The target was a DUF3052 domain-containing protein from Tessaracoccus.

Target sequence: MGLALGQVVQELGWDEDVDDALRDDIMDIIDAEMIEEPLEAVDVVVLWWRDEDGDVADGLVDAMTDLSGKGWIWLLTPKVGRPGFIDPASIAEGVTVAGLSLTSTANCADDWQATRVVRPKGARR

Starting minibinder sequence: SLLAKRKFGENRTLYIYRSKVNPYIYYVIIVDDDGDVLFMMNASADEYDKRQGLYTFEELKDEDVKEEFKENGLTEEDIEEIVKTLKEAAQ

Predicted structure:
């Protein structure tokens, strides 16, 4: 997932269905708790999102609120066959509606897909 | 809108979609046989003026962009096939 010691990570969309082992792994890597309501810009936003949470684009727009100019979002959505699954094409369309870009995925949890969402090439400066 | 579905190497399927909200934007989605997504990205058609700030199909061949794909397990042959498929689908 490209996380490193000393990064400031915001967590959004937490609910009882999140992967606690992945949360522990993230916090071990950055050596800190993830922040829900940051006072300053964050390096990464971890966003948990399910189909029932609403439009992916709305969640992504909220995630950008405190995101630093060079920061990115790890969008976590349920994998195929799990409750709250979102079709990958719908995820991609939501990213487009939010004005953002897709660059990669990660396999870091059994039940959750991680999708890296960044500001478009020109906006990342 | 699904434009292409192709077997992509061993145990992978490549899907190409065209965005409904911006017809110059295309999605590349690669899944394994279980349906899990291995890779997702978006790109814009080469003729589209880059006001959206996305990589164009030809820019996917740039060396620094290729390095990003290789970090995700895609070979240069994979990247060339993706670009070819995108150009064919965008005709």
């Amino acid at each position: 997932m490209g996380l490193a010691l000393g990064q400031v990570v915001q967590e959004l969309g937490w609910d009882e269905d999140v992967d606690d082992a992945l949360r522990d792994d993230i916090m071990d890597i950055i050596d800190a708790e993830m922040i829900e309501e940051p006072l300053e810009a964050v390096d990464v936003v971890v966003l948990w999102w399910r189909d029932e949470d609403g439009d992916v684009a709305d969640g992504l727009v909220d995630a950008m609120t405190d995101l630093s100019g060079k920061g990115w979002i790890w969008l976590l959505t349920p994998k195929v066959g799990r409750p709250g699954f979102i079709d990958p094409a719908s995820i991609a369309e939501g990213v487009t509606v939010a004005g953002l870009s897709l660059t990669s995925t990660a396999n870091c949890a059994d039940d959750w897909q991680a999708t890296r969402v960044v500001r478009p090439k020109g906006a990342r400066r | 809108s699904l434009l292409a579905k192709r077997k992509f190497g061993e145990n992978r399927t490549l899907y190409i979609y065209r965005s409904k909200v911006n017809p110059y934007i295309y999605y590349v989605i690669i899944v394994d046989d279980d349906g899990d997504v291995l890779f997702m990205m978006n790109a814009s058609a080469d003729e589209y003026d880059k006001r959206q700030g996305l990589y164009t199909f030809e820019e996917l061949k740039d060396e620094d962009v290729k390095e990003e794909f290789k970090e995700n397990g895609l070979t240069e042959e994979d990247i060339e096939e993706i670009v070819k498929t995108l150009k064919e689908a965008a005709q």

All structures and binding effects described here were computed rather than observed.

The first step changed the binder's serine 19 to valine, tyrosine 27 to phenylalanine, leucine 38 to asparagine and glutamate 59 to glutamine. Ser19 and Tyr27 had hydrogen-bonded to target Glu93, Leu38's backbone to target Thr105, and Glu59 had paired with target Lys121. Against the starting design, the predicted outcome was a loss. Only position 38 kept its bond, and leaving Glu93 without either hydroxyl partner may have been costly.

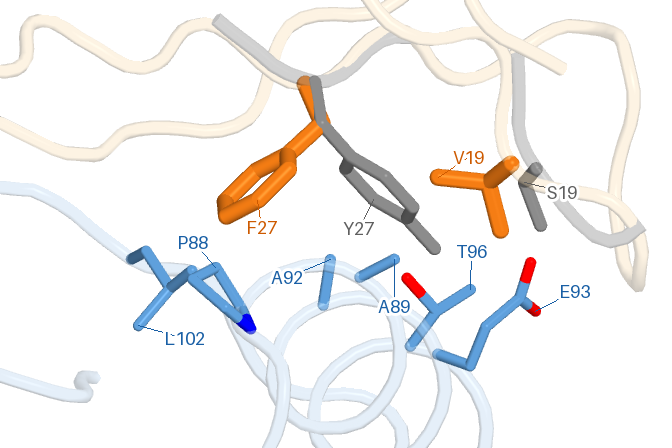
Tyrosine 27 to phenylalanine and serine 19 to valine near target Glu93 and Thr96, with old side chains gray, new ones orange and target residues blue. Throughout, dashed lines are the polar contacts of just the one model drawn; some don't hold up in repeat predictions, and the text doesn't count them.

Next came lysine 20 to tryptophan, tyrosine 27 to arginine and leucine 54 to arginine. Lys20's backbone had bonded to target Glu93, Tyr27 had lain against the same helix, and Leu54 against target Ser101. These changes sharply reduced predicted binding. No reliable complex emerged; arginine may have been a poor substitute for a flat ring against the helix.

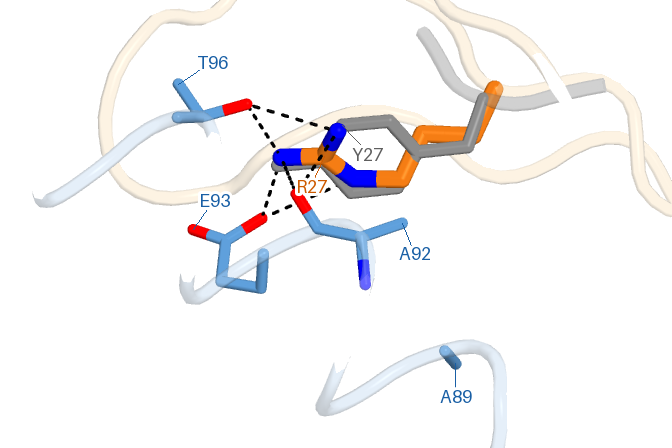
Tyrosine 27 to arginine beside target Ala92, Glu93 and Thr96.

The third step combined aspartate 36 to serine, valine 37 to alanine, phenylalanine 39 to tyrosine and glutamate 68 to alanine. Only Val37 had made substantial contact, with target Pro88 and Gln113. The set was expected to weaken the complex. Ala37 still reached Pro88, but binder Val21 lost target Glu93, suggesting a shifted fit.

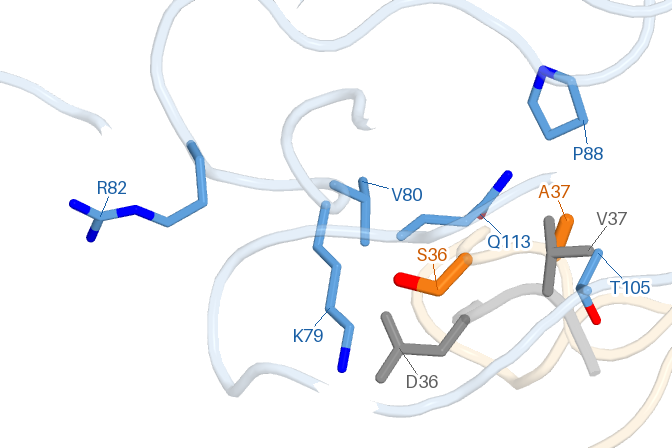
Valine 37 to alanine and aspartate 36 to serine near target Val80, Pro88 and Gln113.

Glycine 53 to lysine altered a loop residue bonded backbone to backbone with target Lys121. The predicted outcome was a wash, so the starting design remained the current lead. The bond survived, and added packing along target Pro120 to Gly122 apparently contributed little.

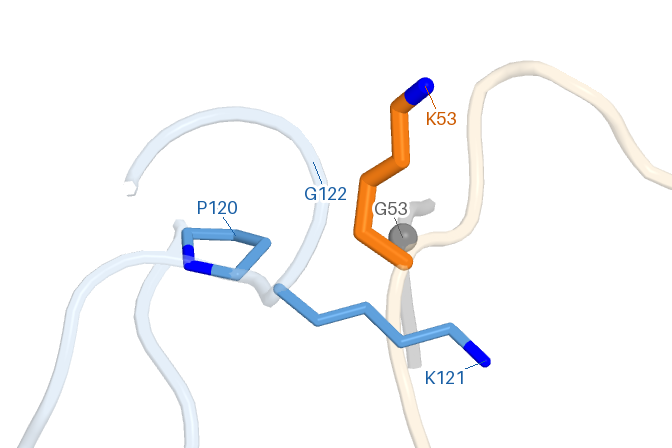
Glycine 53 to lysine beside target Pro120, Lys121 and Gly122.

Serine 19 to glutamine, methionine 40 to proline, glutamine 52 to phenylalanine and glutamate 59 to leucine followed. Besides the polar partners of target Glu93 and Lys121, this replaced Met40, which had nestled against target Pro88, Ile91, Ala92 and Thr105. Predicted binding fell steeply. The placement became uncertain, plausibly because proline lacks both methionine's reach and the amide hydrogen a strand needs.

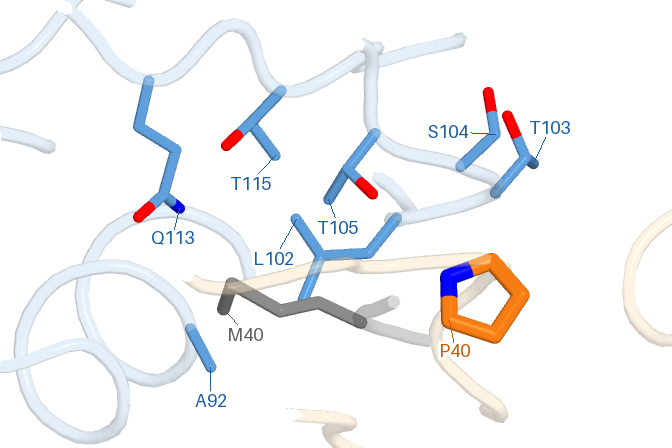
Methionine 40 to proline, laid onto the earlier pose, near target Ala92, Leu102 and Thr105.

The sixth step changed isoleucine 25, phenylalanine 39 and methionine 40 to histidine, and valine 37 to serine. Val37 and Met40 had covered target Pro88, while the others only grazed the target. The complex was expected to be much weaker. No dependable arrangement was found, perhaps because polar groups now faced a nonpolar patch.

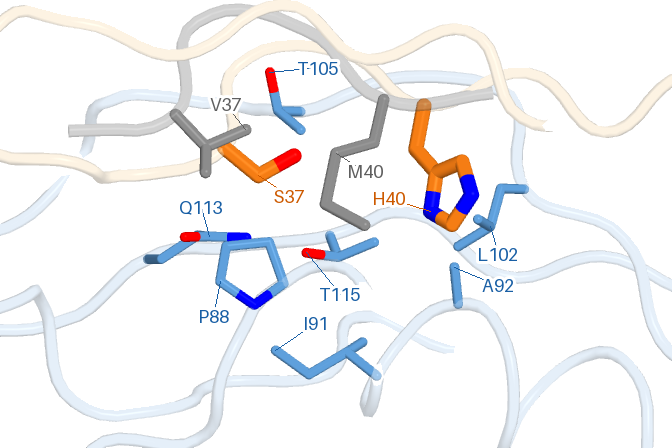
Methionine 40 to histidine and valine 37 to serine, laid onto the earlier pose, near target Pro88 and Ile91.

Aspartate 34 to proline, phenylalanine 39 to valine, glycine 53 to serine and tyrosine 55 to phenylalanine came together. The first two had been marginal, whereas Gly53 and Tyr55 had engaged target Lys121. Against the current lead, the computed result was a draw. Both Lys121 contacts disappeared, so they were probably dispensable or offset by new bonds elsewhere.

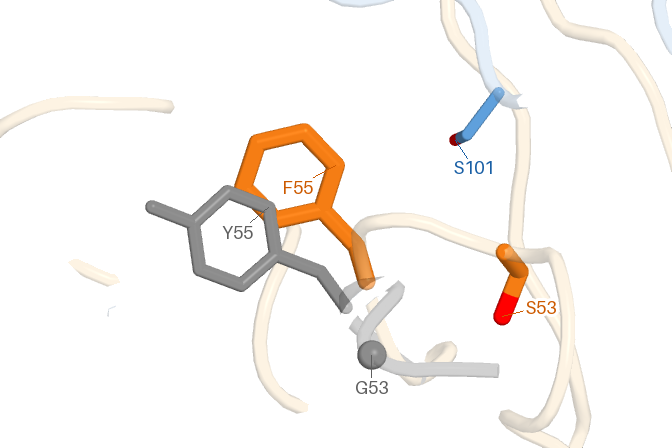
Glycine 53 to serine and tyrosine 55 to phenylalanine, with the old binder laid onto the new pose, near target Ser101.

Glutamate 59 to glutamine then neutralized, by itself, the salt-bridge partner of target Lys121. This left predicted binding about as it was. Gln59 made no lasting contact, while binder Glu68 paired with target Arg116. The original bridge thus seemed an unlikely cause of the first step's loss.

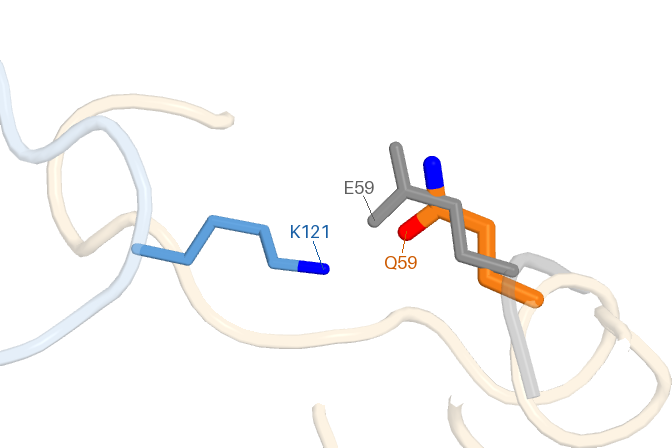
Glutamate 59 to glutamine near target Lys121.

The ninth step made serine 19 to threonine, asparagine 42 to glutamine and glycine 53 to alanine, at residues bonded respectively to target Glu93, Leu102 and Lys121. It was expected to weaken the complex greatly. No trustworthy structure resulted. Since position 53 had tolerated larger residues, suspicion fell on 19 and 42.

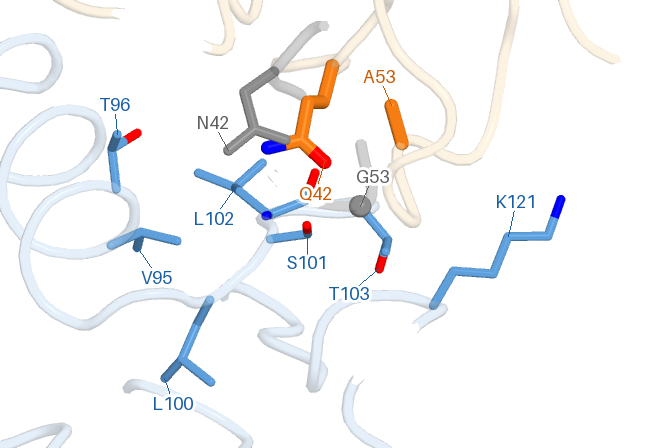
Asparagine 42 to glutamine and glycine 53 to alanine near target Leu102 and Lys121.

Serine 19 to leucine, phenylalanine 39 to tyrosine and glutamate 59 to leucine again replaced the partners of target Glu93 and Lys121, along with a ring brushing the target's strand. The predicted outcome was a heavy loss. The binder had no convincing placement, possibly because leucine could not hydrogen-bond to Glu93.

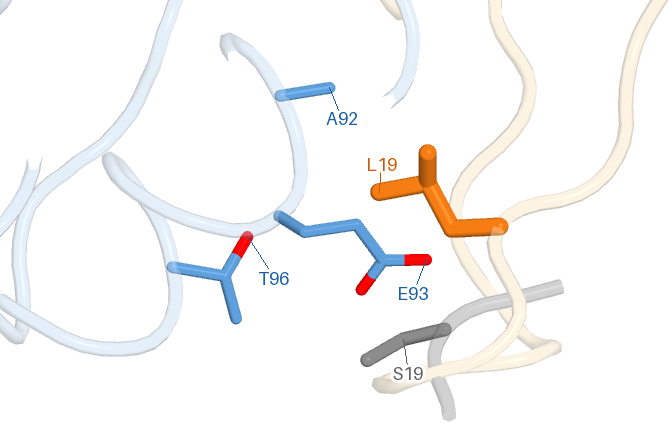
Serine 19 to leucine beside target Ala92, Glu93 and Thr96.

Asparagine 42 to serine shortened a strand residue that had bonded to the backbone of target Leu102. The change boosted predicted binding and became the current lead. Ser42 kept that bond and added one between the two backbones, suggesting that the smaller side chain let the strands pair more closely.

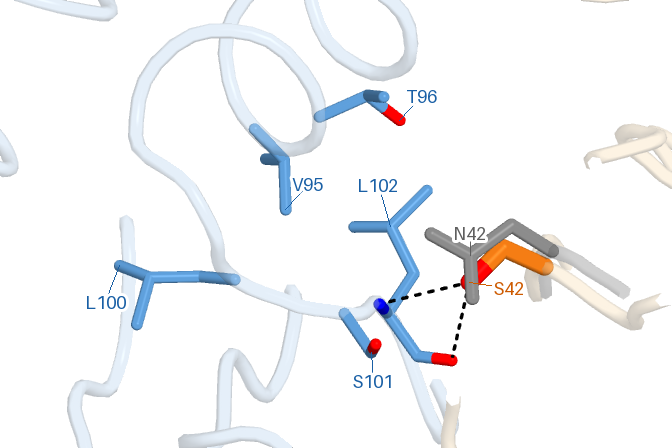
Asparagine 42 to serine beside target Ser101 and Leu102.

The twelfth step introduced valine 21 to phenylalanine, aspartate 36 to asparagine and leucine 54 to glutamate. In the current lead these had contacted, respectively, the target's helix, Arg82, and Ser101 and Thr103. The complex was expected to be about as stable. Glu54 gained a salt bridge to target Lys121 while the one to Arg82 vanished, perhaps an even trade.

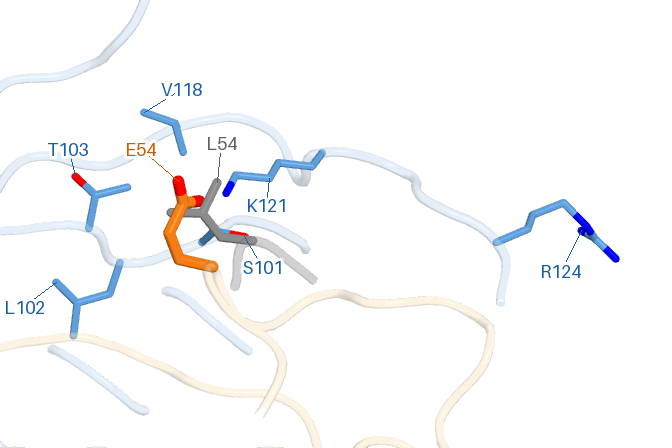
Leucine 54 to glutamate near target Thr103 and Lys121.

Tyrosine 27 to phenylalanine returned with phenylalanine 39 to leucine, methionine 41 to arginine and arginine 51 to tyrosine. Tyr27 had bonded to target Ala92, Glu93 and Thr96, Met41 had rested on target Thr103, and the others were peripheral. Relative to the current lead, the prediction was a loss. Arg41 bonded to Thr103's backbone, but Phe27 made no hydrogen bonds and binder Val21 and Ile29 lost helix contacts, which may have outweighed it.

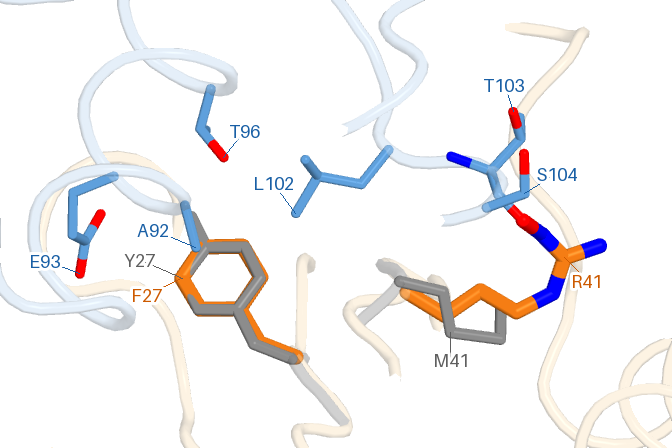
Tyrosine 27 to phenylalanine and methionine 41 to arginine near target Glu93 and Thr103.

Next were isoleucine 29 to glutamine, methionine 40 to phenylalanine and glutamate 68 to aspartate. Ile29 and Met40 had shared target Pro88, and Glu68 had reached target Ser104 and Arg116. Together they cut predicted binding severely. Gln29 lost target Ala89, Phe40 lost target Thr105 and Thr115, and Asp68, presumably too short, lost both partners.

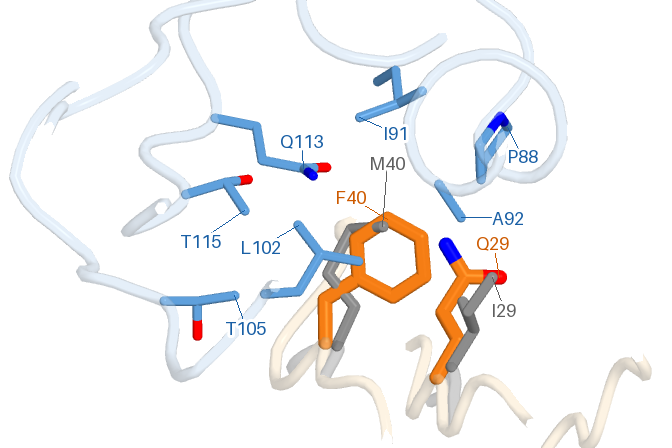
Methionine 40 to phenylalanine and isoleucine 29 to glutamine near target Pro88, Ile91 and Ala92.

The fifteenth step joined tyrosine 27 to phenylalanine and methionine 41 to arginine with serine 42 to aspartate, at the residue bonded to target Leu102. This was expected to strengthen the complex, and it became the current lead. Asp42 kept the Leu102 bonds and added packing and a hydrogen bond to target Ser101. Because the other two changes had featured in an unfavorable set, aspartate was the likeliest contributor, though it was not tested alone.

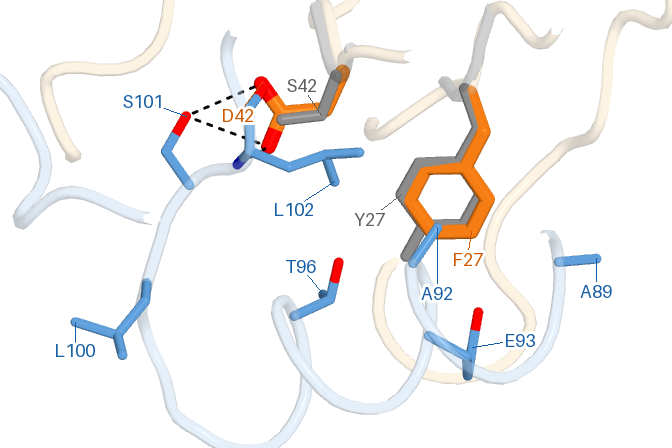
Tyrosine 27 to phenylalanine and serine 42 to aspartate near target Glu93, Ser101 and Leu102.

Lysine 7 to proline, valine 31 to leucine, leucine 54 to valine and phenylalanine 69 to tyrosine followed. Of these, only Leu54 had touched the target, at Pro120. The computed outcome was a gain, and all four were carried forward. Leu31 and Val54 merely skimmed the target, and the contacts did not explain the improvement.

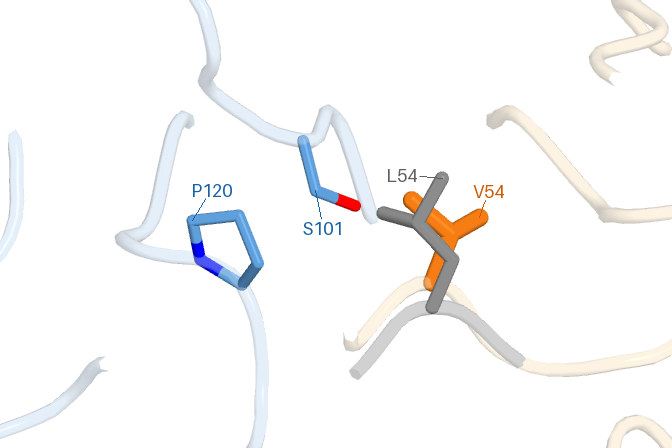
Leucine 54 to valine near target Ser101 and Pro120.

Valine 54 to tyrosine enlarged a loop residue in light contact with target Ser101 and Pro120. It left predicted binding essentially unchanged. Tyr54 packed against both and bonded to the backbone of target Leu100, but extra contact here evidently counted for little.

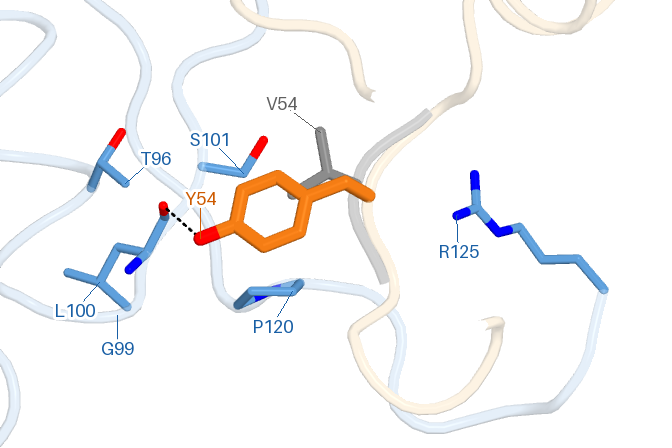
Valine 54 to tyrosine near target Leu100, Ser101 and Pro120.

Aspartate 42 to tyrosine replaced the partner of target Ser101 and Leu102. The change was expected to weaken the complex drastically. The ring reached target Ala92, Val95 and Thr96, but the Leu102 bonds were lost, as was binder Leu38's bond to target Thr105. Its bulk had probably pried the strands apart.

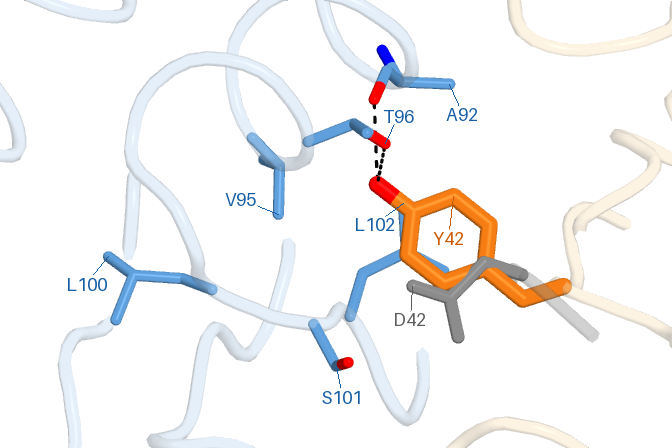
Aspartate 42 to tyrosine among target Ala92, Val95, Thr96 and Leu102.

The best design came from the sixteenth step and was predicted to bind far better than the start. It carried Pro7, Phe27, Leu31, Arg41, Asp42, Val54 and Tyr69.

Final sequence: SLLAKRPFGENRTLYIYRSKVNPYIYFVIILDDDGDVLFMRDASADEYDKRQGVYTFEELKDEDVKEEYKENGLTEEDIEEIVKTLKEAAQ

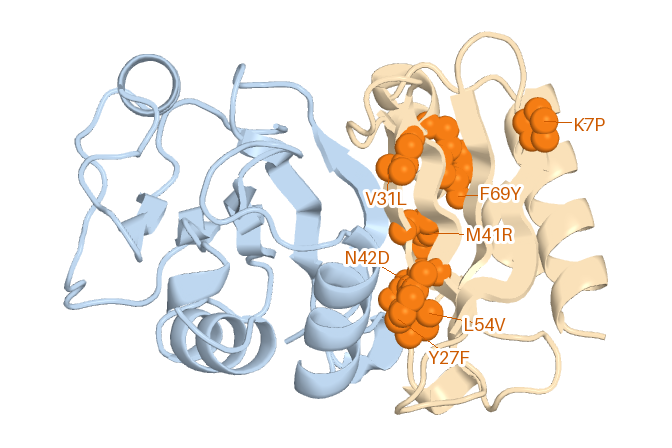
The final complex, with the target pale blue, the binder pale orange and side chains differing from the start as orange spheres.

The predictions favored a binder that paired its fourth strand with target Leu102 to Thr105 while covering the neighboring helix. Binder position 42 was best served by a short polar residue, serine or aspartate, and suffered from a bulky ring. The target patch around Pro88 and Ile91 appeared to want nonpolar partners at binder positions 29, 37 and 40, with flexible methionine at 40. Along the helix, the models favored Ser19 facing target Glu93 and an aromatic ring at binder position 27, whose hydroxyl was optional. Every replacement of Ser19 or Met40 accompanied a predicted loss, although neither was changed alone. Contacts added or removed around target Lys121 made little difference, and the predictions argued against any new packing that came at the expense of the strand's backbone bonds.